Shaping a nanobody against a DUF2116 family Zn-ribbon domain-containing protein

The site on this DUF2116 family Zn-ribbon domain-containing protein from Flavobacteriia poses a problem of mixed chemistry. Its strands display valines, isoleucines and a tyrosine, while the neighbouring loops carry negatively charged glutamates. A binder has to cover the greasy surface without cutting those charges off from water or polar partners.

The target sequence is: MSSICKNCGTVIRGRVDKKYCDDSCRSSYHNNKYGDVTRTMRSTHRLLRRNWKILSHYYNNGATEVSYGLLHSEGFIPEYVTGVIVNESTVKYRCYEYTFEIDNEGCIHIDAGYEGY

The starting nanobody is: QVQLQESGGGLVQAGGSLRLSCATSTHTFSRYDVAWFRQAPGKEREFVAVLLSRTGITDYANSVKNRFTISRDNAKNTVYLQMNSLKPEDTAVYYCAAFRLGYSGGGISLKYNWGQGTQVTVSS

All structures and effects on binding described here are computed by a prediction model, and none is measured in a laboratory. Numbering runs sequentially along each chain, and residues belong to the binder unless marked as the target's.

At the start, the binder's CDR2 loop lies along the target from Glu79 to Val86, while CDR3 spreads over target Tyr68, Pro78, Glu79, Val91, Tyr93 and Ile102. Framework residues gather around target Glu88. Each step makes substitutions in the best design so far, called the current lead, and is judged against it.

The first step puts glycine in place of Tyr103, arginine in place of Gly107 and methionine in place of Leu110, all in CDR3. Tyr103 rests against target Tyr68, Pro78 and Glu79 and hydrogen bonds to that glutamate. Gly107 grazes target Tyr68, and Leu110 covers target Val91. Computed binding goes down sharply. The model cannot place this variant reliably, so the loss of the tyrosine ring is only a plausible cause.

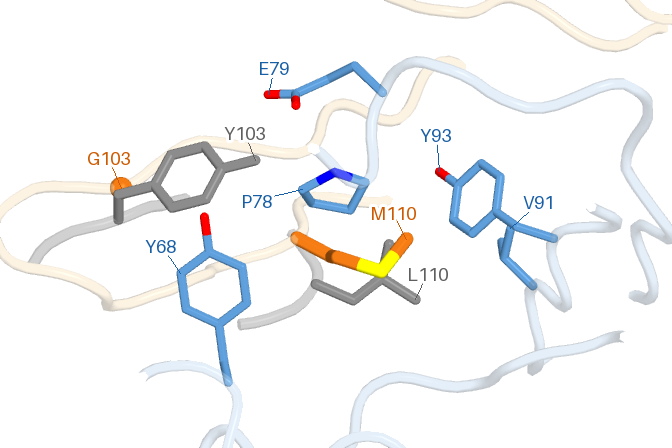
Glycine in place of Tyr103 and methionine in place of Leu110, with old side chains gray, new ones orange, and target Tyr68, Pro78, Glu79, Val91 and Tyr93 blue. In every panel, a dashed line is a polar contact in that particular model; the text follows the consensus of the predictions, so the two can differ.

Next come isoleucine in place of Leu52, leucine in place of Tyr103 and phenylalanine in place of Leu110. Leu52, in CDR2, sits on target Val84, and the other two make the contacts just described. The predicted effect is strongly negative. Again no dependable pose emerges, which suggests that hydrophobic character alone is insufficient for this trio of positions.

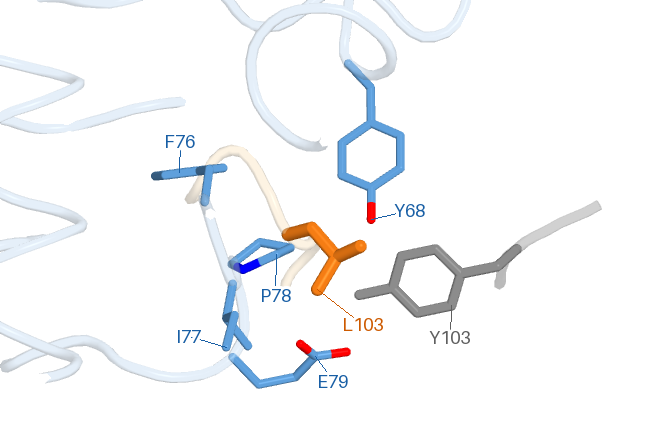
Leucine in place of Tyr103, with the variant laid onto the earlier design's pose near target Tyr68, Pro78 and Glu79.

Another step tries aspartate in place of Gly106, arginine in place of Gly107 and methionine in place of Tyr112, all in CDR3. Both glycines brush target Tyr68, while Tyr112 lies on target Val91 and hydrogen bonds to the backbone of target Asn87 and Glu88. The combination is expected to help and becomes the current lead. Asp106 makes a backbone-to-backbone hydrogen bond with target Gly69, and Leu110 now reaches target Tyr93, though Arg107 and Met112 make only light contact. Replacing flexible glycines may steady the loop, but no single substitution can take the credit.

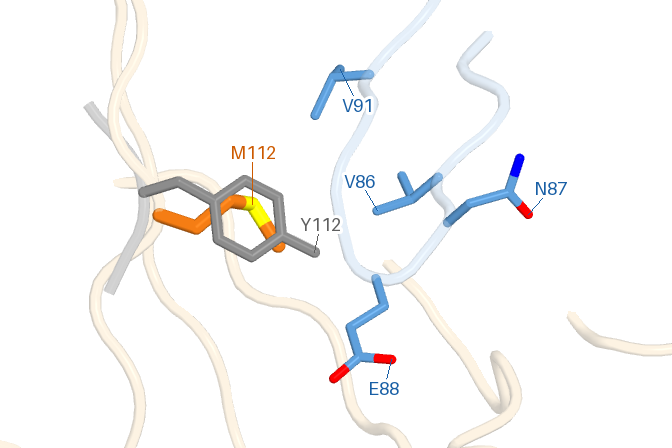
Methionine in place of Tyr112, beside target Val86, Asn87, Glu88 and Val91.

The current lead then receives leucine in place of Val50, serine in place of Leu52 and methionine in place of Tyr103. Val50, in CDR2, touches target Val84 and Val86, Leu52 shares the former, and Tyr103 still bonds to target Glu79. The set is predicted to be harmless, but brings no gain and is not kept. Leu50 holds target Val84 as Ser52 nearly lets go. Met103 covers the tyrosine's old partners without its hydrogen bond, so that bond appears dispensable in this setting.

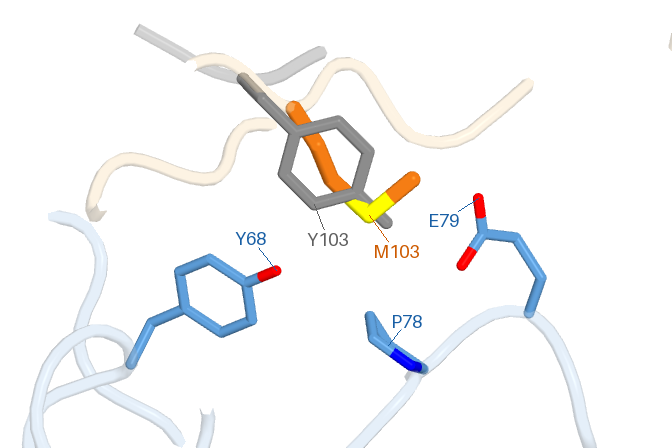
Methionine in place of Tyr103, beside target Tyr68, Pro78 and Glu79.

Within CDR2, the next step puts valine in place of Arg54 and serine in place of Thr55. Arg54 leans on target Glu79 and Tyr80, hydrogen bonding to the latter, and Thr55 skims target Glu79 and Val81. Computed binding is about unchanged, and the current lead stays. Val54 touches both of the arginine's partners, while Ser55 has no lasting contact. A positive charge at position 54 therefore seems unnecessary, despite the nearby glutamate.

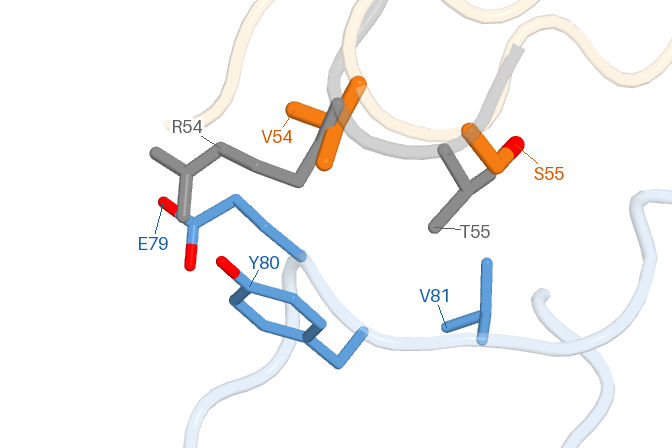
Valine in place of Arg54 and serine in place of Thr55, near target Glu79, Tyr80 and Val81.

Now consider leucine in place of Arg54, methionine in place of Asp59 and isoleucine in place of Asp106. Arg54 meets target Glu79 and Tyr80, Asp59 in CDR2 just reaches target Val84, and Asp106 bonds to target Gly69. This is expected to hurt badly. With no trustworthy pose, contacts cannot explain the result.

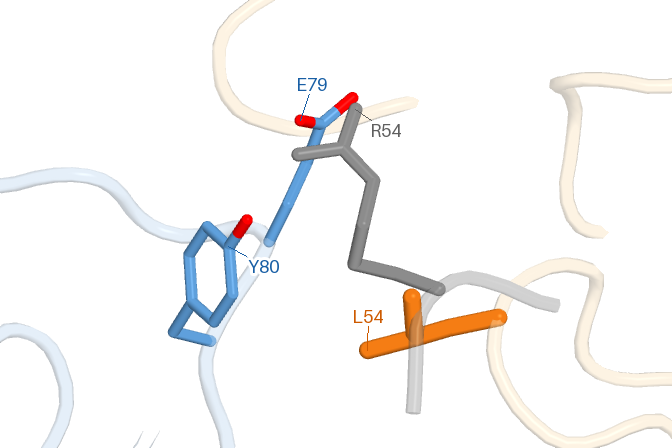
Leucine in place of Arg54, with target Glu79 and Tyr80.

The following step uses alanine in place of Leu52 and glycine in place of Asp59, which touch target Val84 firmly and faintly, respectively. The variant is far inferior by the score. Ala52 scarcely reaches that valine, Gly59 makes no stable contact, and framework Arg45 loses its salt bridge to target Glu88. Since serine is tolerated at 52, small size alone is an incomplete explanation. Leu50 may compensate in that variant, or glycine may loosen CDR2 here.

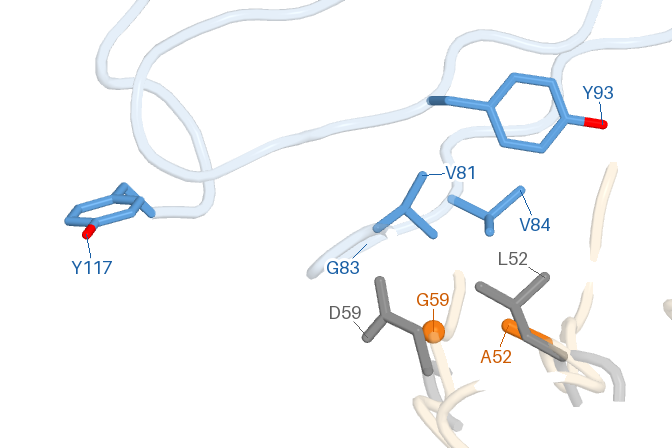
Alanine in place of Leu52 and glycine in place of Asp59, near target Val81, Gly83 and Val84.

Then come proline in place of Val50 and glycine in place of Leu110. Val50 covers target Val84 and Val86, and Leu110 covers target Val91 and Tyr93. The pair is predicted to be very harmful, and the pose is uncertain. Proline may distort the binder's strand, while glycine leaves no side chain to shield the greasy surface.

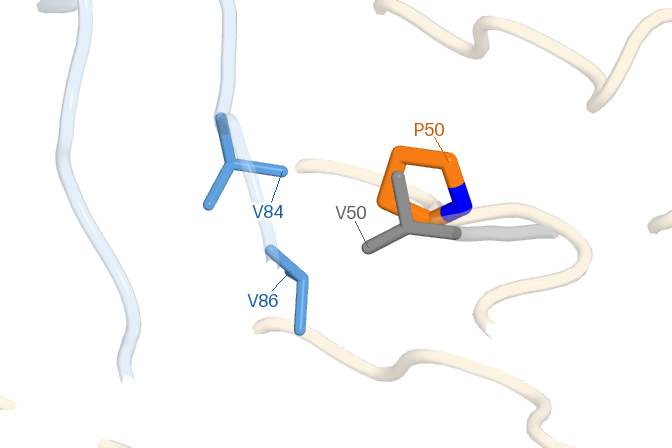
Proline in place of Val50, with target Val84 and Val86.

Next are isoleucine in place of Leu52, leucine in place of Ile57 and glutamine in place of Tyr103. The old residues cover target Val84, target Thr82 and the patch around target Pro78, respectively. Computed binding goes down steeply. Both new CDR2 residues broaden their contacts, but Gln103 offers only a hydrogen bond to target Tyr68, and Leu101, Ile108 and Leu110 of the binder all lose some packing. Those losses probably outweigh the additions.

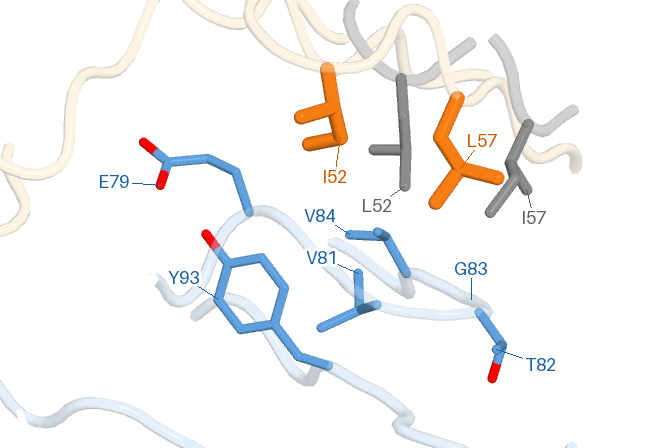
Leucine in place of Ile57 and isoleucine in place of Leu52, near target Glu79, Val81, Thr82 and Val84.

Another step puts isoleucine in place of Arg54 and lysine in place of Ile108. Arg54 meets target Glu79 and Tyr80, while Ile108, in CDR3, nestles among target Tyr68, Pro78, Ile102 and Gly106. The predicted effect is strongly negative. Ile54 keeps both partners, but Lys108 finds none. The likely reason is that this largely nonpolar patch cannot accommodate a charge.

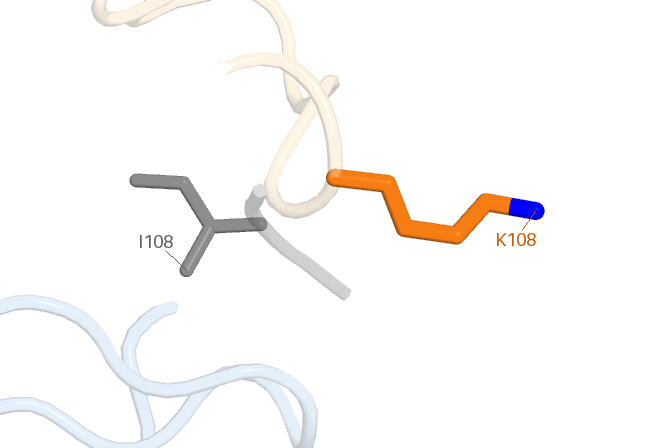
Lysine in place of Ile108, with the old binder laid onto the new pose and no target residue close enough to draw.

Now take serine in place of Ile57 and valine in place of Phe99. Ile57 lies on target Thr82, and Phe99, in CDR3, on target Val91. The pair is expected to hurt. Both smaller side chains only graze those partners, and framework Phe37 and Phe47 lose contacts too, suggesting an underfilled interface.

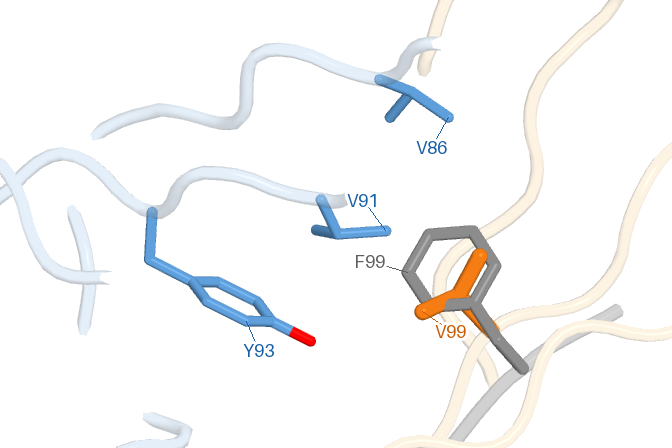
Valine in place of Phe99, near target Val86, Val91 and Tyr93.

The next step tries leucine in place of Phe99 and isoleucine in place of Arg100. Phe99 rests on target Val91, while its neighbour has no regular partner. Computed binding goes up, making this the current lead. Leu99 keeps target Val91, and Ile100 still has no lasting contact. Over in CDR2, Leu52 gains target Val81, and Thr55 bonds to that valine's backbone and meets target Leu48. The binder may settle differently, though the local contacts do not explain the gain or show which substitution causes it.

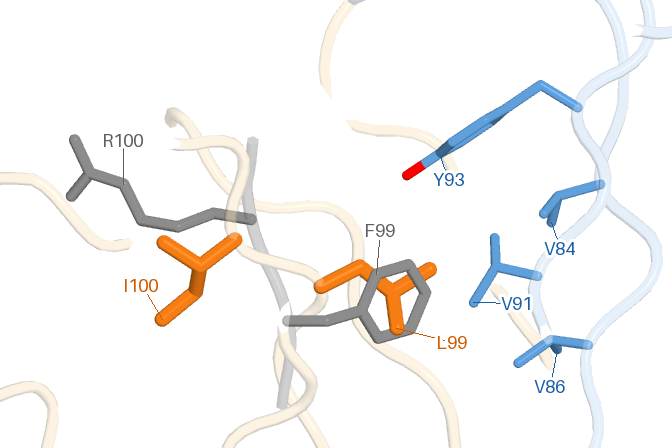
Leucine in place of Phe99 and isoleucine in place of Arg100, with target Val84, Val86, Val91 and Tyr93.

The current lead next receives glutamate in place of Arg54, beside target Glu79 and Tyr80, and alanine in place of Leu99, on target Val91. The variant is far inferior by the score. Glu54 keeps both partners, but Ala99 loses the valine, the pose shifts and several framework contacts disappear. Alanine is probably too short, and repulsion between Glu54 and target Glu79 may add to the cost.

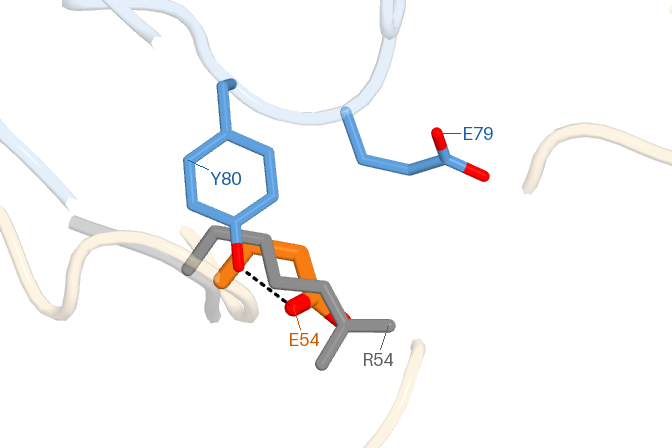
Glutamate in place of Arg54, beside target Glu79 and Tyr80.

Then come isoleucine in place of Arg54 and asparagine in place of Leu110. The arginine has the same partners as before, and the leucine spans target Val91 and Tyr93. This is predicted to be harmful. Ile54 preserves the packing, but Asn110 moves to target Ile102, and Leu99 also leaves target Val91. A polar amide seems a poor cover for this surface.

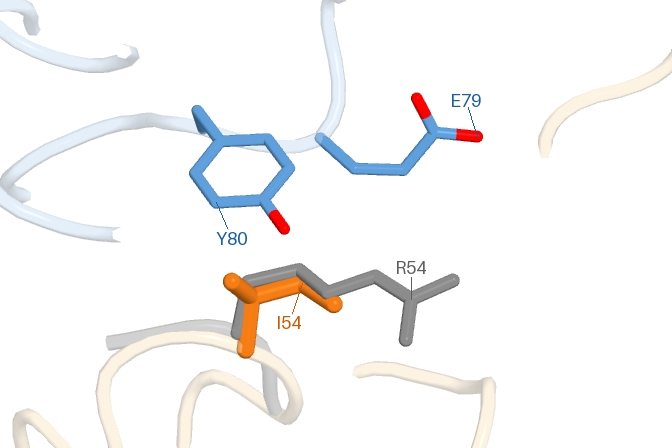
Isoleucine in place of Arg54, beside target Glu79 and Tyr80.

Another step combines glutamine in place of Asp33, isoleucine in place of Thr55 and methionine in place of Ile108. Asp33, in CDR1, brushes target Tyr93, Thr55 bonds to target Val81, and Ile108 fills the patch by target Pro78. Computed binding goes down sharply. Gln33 hydrogen bonds to target Tyr93, Ile55 meets target Thr44 and Tyr80, and Met108 stays in the patch. Losing the threonine's bond and Ile57's contact with target Thr82 may matter, but the contacts do not clearly explain so large a drop.

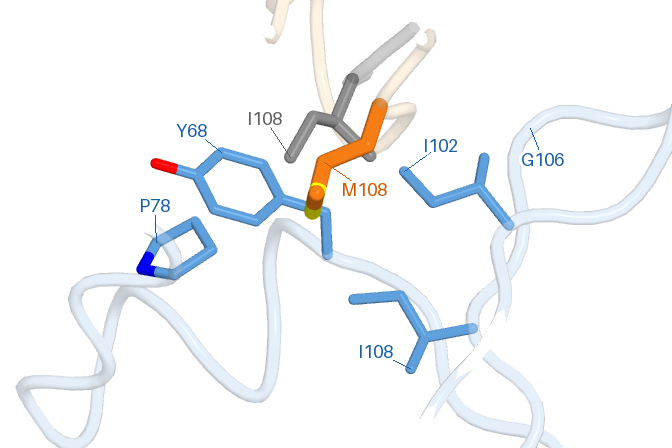
Methionine in place of the binder's Ile108, among target Tyr68, Pro78, Ile102, Gly106 and Ile108.

Next are valine in place of Ile57, which touches target Thr82, and isoleucine in place of Leu110, which touches target Val91 and Tyr93. The predicted effect is about neutral, and the current lead stays. Val57 nearly loses its partner, while Ile110 keeps both and adds target Ile102, so the changes may offset each other.

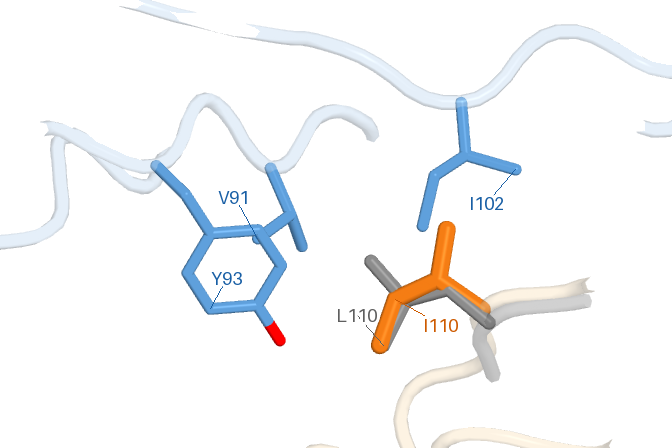
Isoleucine in place of Leu110, with target Val91, Tyr93 and Ile102.

Now consider glutamine in place of Leu52, threonine in place of Asp106 and arginine in place of Leu110. Leu52 covers target Val81, Gly83 and Val84, Asp106 bonds to target Gly69, and Leu110 spans target Val91 and Tyr93. This is expected to hurt greatly. Thr106 and Arg110 retain the old contacts, but Gln52 holds only target Val84, and the binder's Thr55 and Leu99 lose partners. Pressing polar and charged groups onto valines is probably costly.

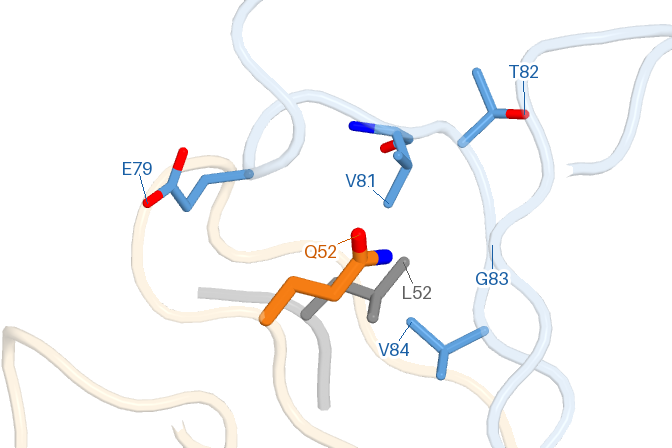
Glutamine in place of Leu52, near target Val81, Gly83 and Val84.

A further step puts tyrosine in place of Arg54, methionine in place of Thr55 and lysine in place of Tyr103. Arg54 leans on target Glu79 and Tyr80, Thr55 engages target Leu48 and Val81, and Tyr103 links target Tyr68 and Glu79. The variant is far inferior by the score. No reliable pose emerges, so crowding in CDR2 and a misplaced charge at 103 remain conjectures.

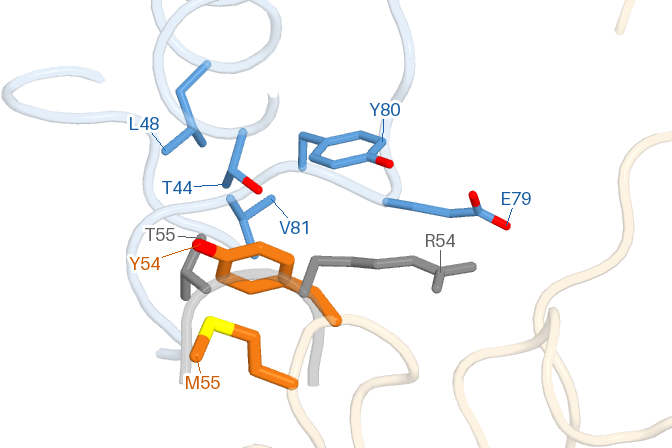
Tyrosine in place of Arg54 and methionine in place of Thr55, near target Thr44, Leu48, Glu79, Tyr80 and Val81.

The best design overall carries Leu99, Ile100, Asp106, Arg107 and Met112, all in CDR3. It is far superior to the start by the score, and its interface is predicted with confidence.

Its sequence is: QVQLQESGGGLVQAGGSLRLSCATSTHTFSRYDVAWFRQAPGKEREFVAVLLSRTGITDYANSVKNRFTISRDNAKNTVYLQMNSLKPEDTAVYYCAALILGYSGDRISLKMNWGQGTQVTVSS

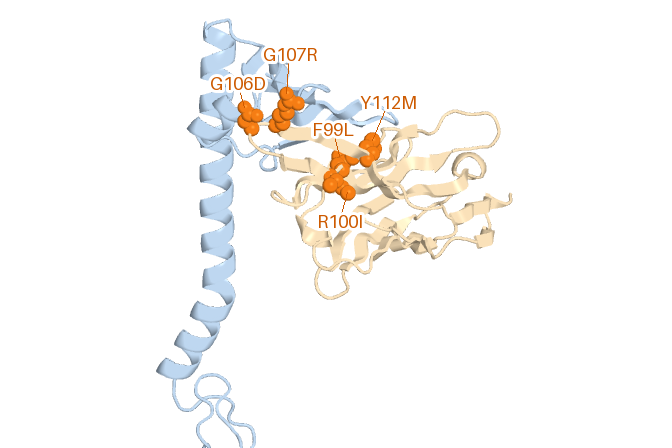
The whole final complex, with the target pale blue, the binder pale orange and the side chains that differ from the start as orange spheres.

For this target, the predictions favor a well-fitted hydrophobic cover. In CDR3, that means leucine at 99 and leucine or isoleucine at 110 over target Val91 and Tyr93, with Leu101, Ile108 and tyrosine or methionine at 103 around target Tyr68, Pro78 and Glu79. In CDR2, Val50, Leu52 and Ile57 cover the target from Val81 to Val84, while Phe37, Arg45, Phe47, Met112 and Trp114 line the target from Val86 to Glu88. The favored polar links run from Thr55 and the backbone of residue 106 to the target's backbone, and position 54 accepts valine as well as arginine.

The predictions disfavor charged or polar side chains at 103, 108 and 110 in place of those named, small ones at 99, glycine at 103 or 110, and proline at 50. Because every step combines substitutions, each of these preferences remains an inference.